The HPt domain-containing protein from an unclassified Sphingobium offers a binder a mixed helical surface, where charged arginines lie among nonpolar side chains and glycines. An antibody must cover the oily patches without burying a charge that has no partner. The structures here are modeled, so every effect on binding is a prediction rather than a measurement.

Target sequence: MTGVDVRLEQLRLRFLARCQADLVNIRNPSLPMEDLQKIAHRIAGMAGTVGLGTLGDAAFALDQEFRHGKEGHAAQRVLAERFADALEITLERHSPKA

Starting antibody Fv: VH: EVQLVESGGGLVQPGGSLRLSCAASGFDIIDYLIHWVRQAPGKGLEWVGWIYADYNDSDYADSVKGRFTISADTSKNTAYLQMNSLRAEDTAVYYCARQSYEGIYWGQGTLVTVSS VL: DIQMTQSPSSLSASVGDRVTITCRASQDNKYWLAWYQQKPGKAPKLLIYSANTLKSGVPSRFSGSGSGTDFTLTISSLQPEDFATYYCQQKDLLIWTFGQGTKVEIK

Computed backbone of the complex, before any changes:
């Protein structure tokens, strides 16, 4: 664990515990797009802080698509799938066990 | 529409106390680290500390550790900076701030003057 | 602790000049570096994040470069409204670290 503070790891684990429910919600095809944007915005803002830059990048790409409003429901769907995949991979890598 | 508004600044004597408020809108403070940053007149930006209200976890710069306490009231969506044992060098504009991917959402700041 | 050292501490330049400000971190923490512009009496304004990505709405005369520990902010053609103090910022273990600032004065 190169350069990682114990406190940073504790905050990361708490952040990821919250993200478990986020993944379930993101995978729900009935989730309102406003709620998806809120999740993406929160994760984009916090993921880098807790050392999860790749997750942060995926969340930000989706958040930016929502905020800058190019008419692209297909783009939003692609980015939402990438975001959900990045989140799932991140949760698996930091899972305490299988 | 992310907005942070500080209040509670003013004139206070050395050794005194003051509490600043940071009212947030457009997001829930429980979801983020809320930071305090200060800027002495004519000087640069100095990080003061942060709070993660979800777990009531916080950390502070060495210059204020033991004198300042950051807290939050999630029901009011407001963070607080309690400043005790104030010194002349604590004179500054105090900002609350939230990290985003692009950088920092800043409040407008509130001035604290510590003077006899 | 990460230290951020900006240079120069101040400079004077004419409208139209190319201005370069550097920022050096004492160690690479591999998160990100941002550049802010601050005018008197105002909160800092984000110009560049992730070292080289221009914030939406910021004029294209601003650019950022660098990696590791050495970073540069460039203003390709200085304008009168660019009179300000510029700060770099990098995260270290949840602590925000700012450079000392570079004051840009227009002749």
């Amino acid at each position: 664990m190169t350069g990682v503070d114990v406190r940073l790891e504790q905050l990361r684990l708490r952040f990821l515990a919250r993200c478990q429910a986020d993944l379930v919600n993101i995978r729900n095809p009935s989730l309102p797009m406003e709620d998806l944007q809120k999740i993406a915005h929160r994760i984009a803002g916090m993921a880098g802080t807790v050392g999860l830059g790749t997750l942060g990048d995926a969340a930000f790409a989706l958040d930016q698509e929502f905020r800058h409003g190019k008419e692209g429901h297909a783009a939003q769907r692609v980015l939402a799938e990438r975001f959900a995949d990045a989140l799932e991979i991140t949760l698996e890598r930091h899972s305490p066990k299988a | 529409e992310v907005q942070l508004v500080e209040s509670g600044g003013g004139l206070v004597q050395p050794g005194g106390s003051l509490r600043l408020s940071c009212a947030a809108s457009g997001f829930d403070i429980i979801d983020y680290l809320i930071h305090w940053v200060r800027q002495a007149p004519g000087k640069g930006l100095e990080w003061v500390g942060w709070i993660y209200a979800d777990y009531n976890d916080s950390d502070y710069a060495d210059s204020v550790k033991g004198r300042f306490t950051i807290s939050a009231d999630t029901s009011k969506n407001t963070a607080y900076l309690q400043m005790n044992s104030l010194r002349a060098e604590d004179t500054a504009v105090y900002y609350c701030a939230r990290q985003s991917y692009e950088g920092i959402y800043w409040g407008q700041g509130t001035l604290v003057t510590v003077s006899s | 602790d990460i230290q951020m050292t900006q240079s120069p501490s101040s400079l004077s330049a004419s409208v139209g000049d190319r201005v370069t400000i550097t920022c050096r971190a004492s160690q690479d923490n591999k998160y990100w570096l941002a550049w802010y512009q601050q005018k008197p009496g105002k909160a800092p304004k984000l110009l560049i994040y992730s070292a080289n990505t221009l914030k939406s709405g910021v004029p294209s005369r601003f650019s950022g470069s660098g990696s590791g520990t050495d970073f540069t902010l460039t203003i390709s053609s200085l304008q009168p409204e660019d009179f300000a103090t510029y700060y770099c910022q990098q995260k270290d273990l949840l602590i925000w670290t700012f450079g000392q600032g570079t004051k840009v004065e227009i002749k």

HC and LC mark the antibody's heavy and light chains, each numbered sequentially rather than by an antibody scheme.

## Mutant 1

What does LC K91S do to the starting design? Predicted affinity falls sharply. This CDR-L3 lysine has no lasting contact with the target, yet the serine mutant cannot be placed reliably. The contacts do not explain the loss.

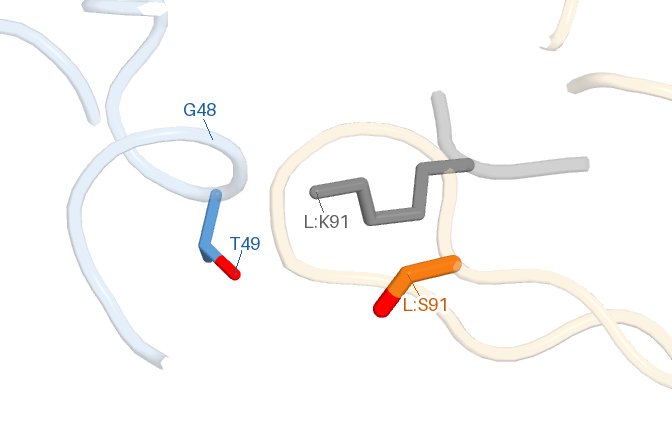
LC K91S near target G48 and T49, with the old side chain gray, the new one orange and target residues blue. Dashes in these pictures mark polar contacts in a single prediction; the text counts only contacts that most of the models share.

## Mutant 2

How does HC L33N+Y55R+Y101M fare? Predicted binding is far weaker, and the pose becomes uncertain. Before mutation, HC L33 rests on target M46 and HC Y55 on target R14. HC Y101, in CDR-H3, covers target A44, G56, D57 and F60 and hydrogen-bonds to that aspartate. A polar group beside methionine, a positive charge beside arginine and a lost ring could each contribute.

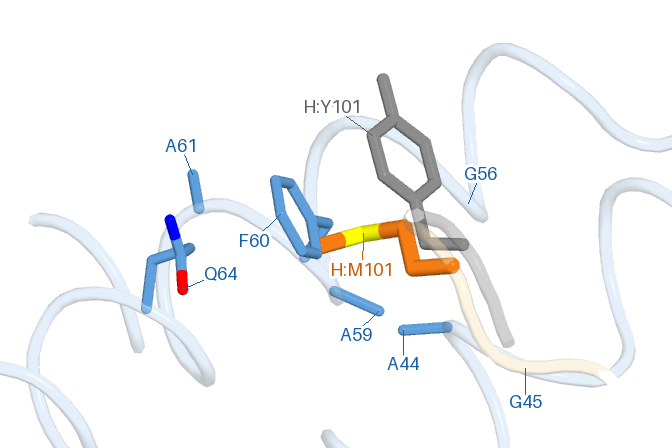
HC Y101M, laid onto the earlier design's pose, near target A44, G56 and F60.

## Mutant 3

What follows from HC Y55E+S100H+E102M? The combination is predicted to be very harmful. In CDR-H3, S100 originally grazes target G45 and E102 lies against target F60. Glutamate at HC 55 could in principle pair with target R14, but no dependable pose emerges to show it. Histidine may crowd the helix at target G45, though its effect is not isolated.

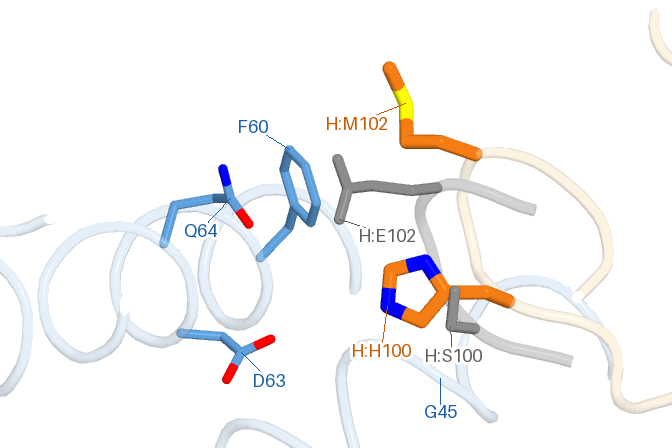
HC S100H+E102M near target G45, F60, D63 and Q64.

## Mutant 4

What is the effect of HC S100L+Y101S+Y105Q? Predicted affinity drops steeply, with no settled binding mode. The mutations add bulk near target G45, remove the ring covering target A44 and F60, and replace a tyrosine that only brushes target H41. The lost ring is a plausible cause, since serine can cover little of that surface.

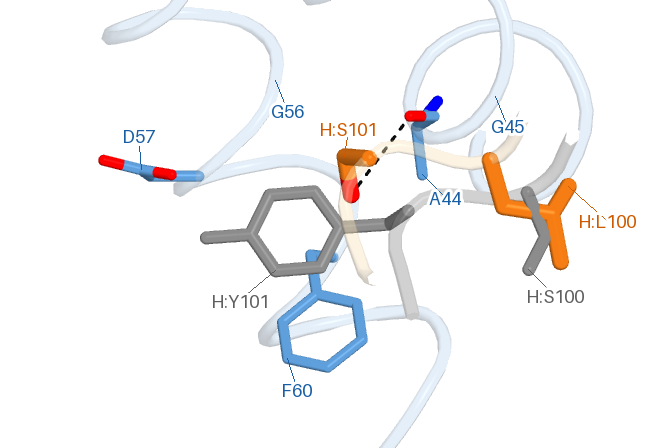
HC S100L+Y101S near target A44, G45, D57 and F60.

## Mutant 5

What happens with HC W50E alone? Predicted binding is weaker. The CDR-H2 tryptophan lies against target R7 and L11, whereas the glutamate mutant has no trustworthy pose. A carboxylate might suit the arginine, but it probably cannot replace a broad ring against leucine.

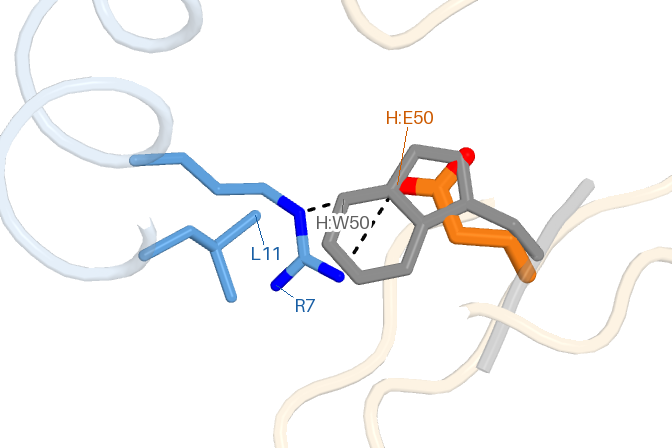
HC W50E near target R7 and L11.

## Mutant 6

How does HC Y55H+Y101F with LC Y49R compare? It is predicted to be very harmful, and its placement is unresolved. Phenylalanine keeps the ring at HC 101 but lacks the hydroxyl for bonding to target D57. The ring beside target R14 also shrinks, and a charge replaces the framework tyrosine skimming target F60. The hydroxyl may matter, but these effects cannot be separated.

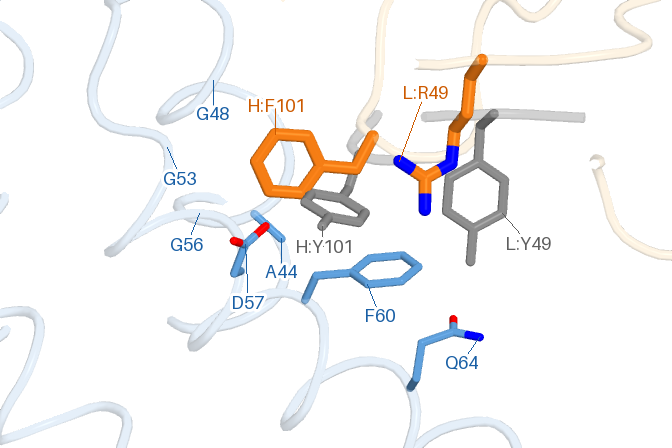
HC Y101F and LC Y49R near target A44, D57 and F60.

## Mutant 7

What does HC Y32F do? Predicted affinity rises greatly. The CDR-H1 tyrosine leans on target R42, while phenylalanine reaches target H41, G45 and M46 as well. Without a hydroxyl that is costly to bury, the ring probably settles closer to the helix. HC D28 gains a salt bridge to target K38, and HC Y101 loses contact with target A44. The mutation is carried forward in the best design so far.

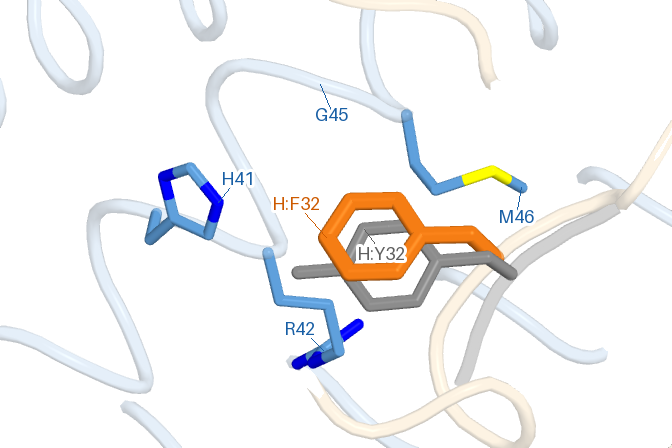
HC Y32F near target H41, R42, G45 and M46.

## Mutant 8

What comes of adding HC D57I+I104F with LC N29V? Together they are predicted to be harmless, with no clear gain. HC 57, in CDR-H2, trades a salt bridge with target R7 for packing against target Q10, while the other mutated positions make no steady contact. Elsewhere, new packing at target A44, T49 and F60 may offset the lost charge pairs, including the one to target K38. None of these mutations is kept.

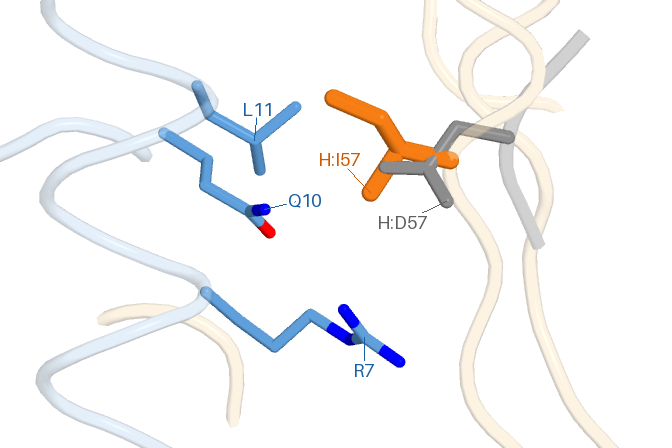
HC D57I near target R7, Q10 and L11.

## Mutant 9

How does HC Y55R+D59L+S100R perform? Predicted binding is weaker than for the best design so far. HC R55 still touches target R14 but brings like charges together, as does HC R100 near target R67. HC D54 loses its salt bridge to target R18, while HC 59 grazes target R7 as before. Repulsion is a likely explanation.

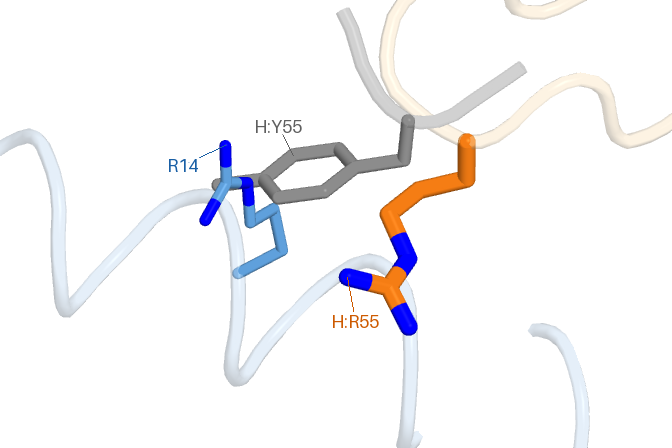
HC Y55R beside target R14.

## Mutant 10

What does HC Q99Y change? Predicted affinity falls sharply. The CDR-H3 glutamine lightly touches target G45 and T49, and with tyrosine the model finds no convincing pose. Light contact need not mean spare room: a rigid ring may simply not fit against this helix.

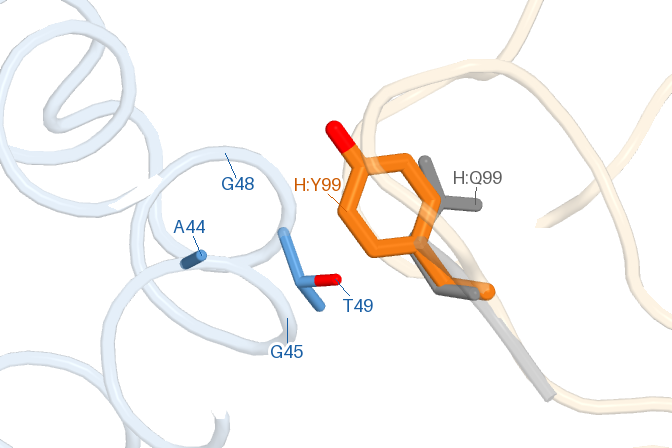
HC Q99Y near target A44, G45, G48 and T49.

## Mutant 11

What is the result of HC I30T+I34L+D57I? The set is predicted to be helpful. In CDR-H1, position 30 goes from grazing target R18 to a backbone hydrogen bond with it, while position 34 stays out of contact. HC I57 gives up the salt bridge to target R7 and meets target L11, a suitable nonpolar partner. HC L33, Y52 and Y101 add packing against target L11, R14 and A44, respectively, though the bridge to target K38 goes.

HC D57I also appears in the neutral mutant 8, so it cannot take the credit alone. All three mutations are carried forward.

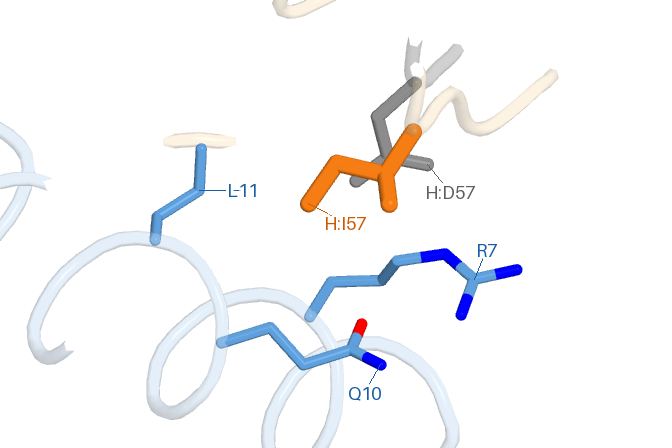
HC D57I near target R7, Q10 and L11.

## Mutant 12

What happens with HC Y55G+I104F and LC W32K? Predicted binding is stronger. Glycine gives up most of the tyrosine's contact with target R14, and neither other position touches the target steadily. HC I57 gains packing against target Q10 and LC W96 against target T49. HC E102 loses a salt bridge to target R67, and LC D92 leaves target G48.

Glycine may let CDR-H2 settle in a way the larger replacements do not, but no mutant tests it alone. This combination becomes the best design so far.

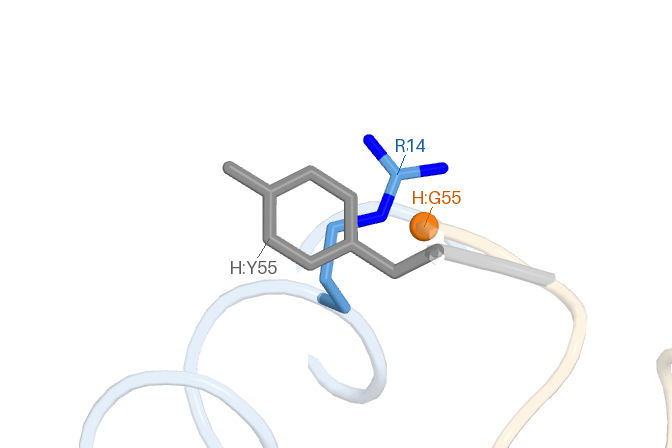
HC Y55G beside target R14.

## Mutant 13

How does HC T30D with LC Y31K+L33V fare? Predicted affinity is essentially unchanged. Aspartate keeps the backbone hydrogen bond to target R18 without adding a salt bridge, as suits a contact that needs no particular side chain. Both CDR-L1 positions remain out of steady contact. The mutations are not kept.

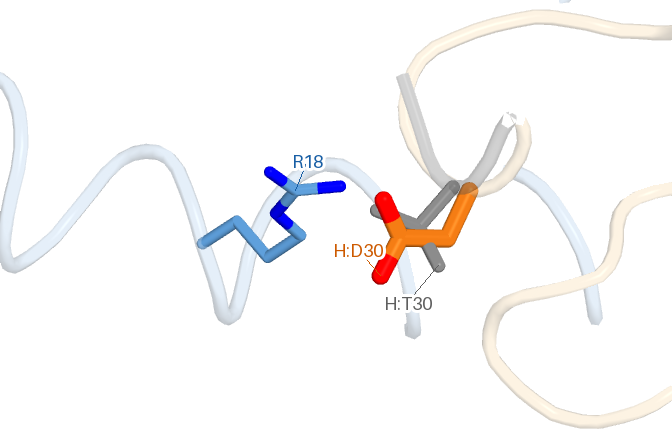
HC T30D beside target R18.

## Mutant 14

What does HC F32W do? It is predicted to be harmless, but no more. Tryptophan retains the contacts with target H41, R42 and G45, adds target M46 and hydrogen-bonds to the backbone of target R42. HC D54 and LC K91 also gain contacts, but HC R98 loses its hydrogen bond to target H41. The changes may cancel, and phenylalanine stays.

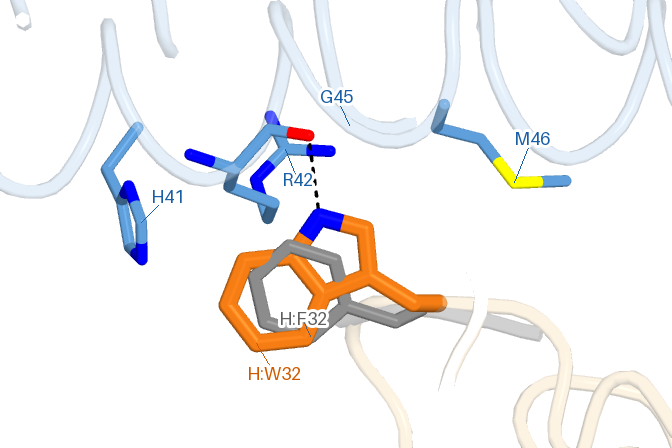
HC F32W near target H41, R42, G45 and M46.

## Mutant 15

What follows from HC D31A+I57F+Y101N? Predicted binding is much weaker. HC A31 still touches target R42 but cannot form the salt bridge to target R18. HC N101 keeps target A44 and F60 but loses target G56 and the hydrogen bond to target D57. HC F57 adds target L11 to its contacts, while HC W50 and LC L94 lose it. New polar contacts with target R7, R18 and T49 apparently fail to compensate, and no single mutation can be blamed.

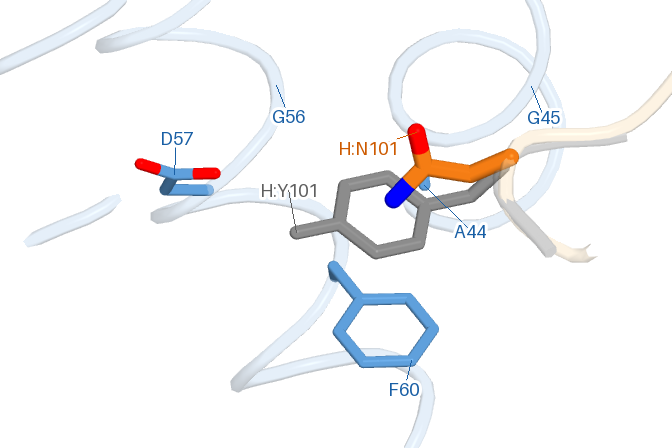
HC Y101N near target A44, G56, D57 and F60.

## Mutant 16

What is the effect of LC L93F? Predicted affinity holds about level. The CDR-L3 leucine rests against target V4, whereas phenylalanine only brushes target D5. That contact appears to matter little, and leucine stays.

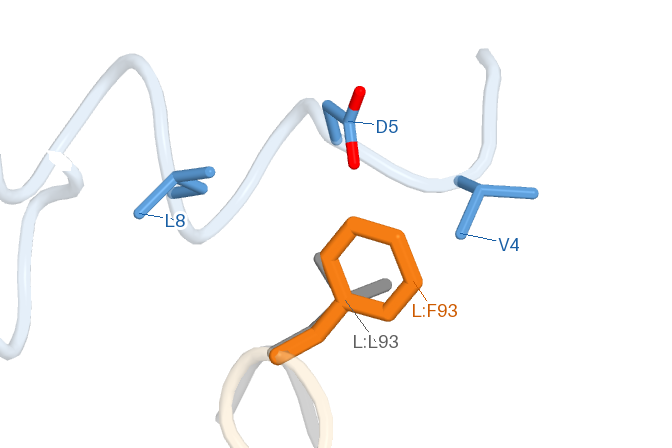
LC L93F near target V4, D5 and L8.

## What this target wants

The best design overall is mutant 12, which carries HC I30T+Y32F+I34L+Y55G+D57I+I104F and LC W32K. Its interface is modeled with confidence, and its predicted binding is far stronger than at the start.

Final design: VH: EVQLVESGGGLVQPGGSLRLSCAASGFDITDFLLHWVRQAPGKGLEWVGWIYADGNISDYADSVKGRFTISADTSKNTAYLQMNSLRAEDTAVYYCARQSYEGFYWGQGTLVTVSS VL: DIQMTQSPSSLSASVGDRVTITCRASQDNKYKLAWYQQKPGKAPKLLIYSANTLKSGVPSRFSGSGSGTDFTLTISSLQPEDFATYYCQQKDLLIWTFGQGTKVEIK

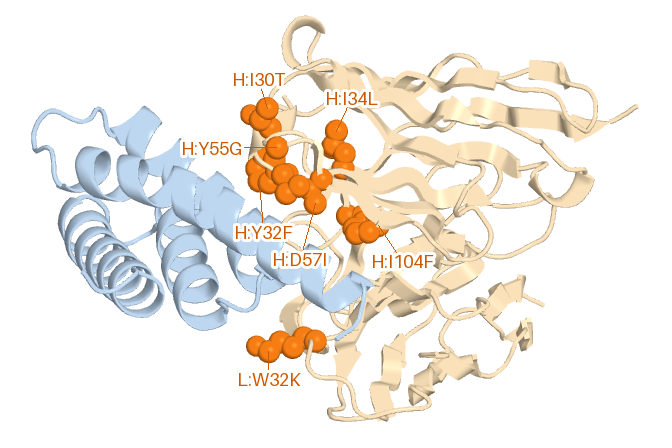
The whole final complex, with the target pale blue, the binder pale orange and side chains that differ from the start as orange spheres.

The predictions favor phenylalanine or tryptophan over tyrosine at HC 32, against target H41, R42 and G45. They favor nonpolar cover for target L11, supplied by HC L33, W50 and Y52 and LC L94. Tyrosine at HC 101 spans target A44, G56 and F60 and bonds to target D57; every mutant replacing it fares far worse, though always alongside other mutations. Aspartates at HC 31 and 54 pair with target R18 and R14, respectively, while glycine at HC 55 and isoleucine at HC 57 work as parts of combinations.

The predictions argue against new positive charges near the target's arginines, glutamate at HC 50, a bulky ring at HC 99 and, less certainly, larger side chains at HC 100. They also favor lysine over serine at LC 91, which lies against target T49 in the final model.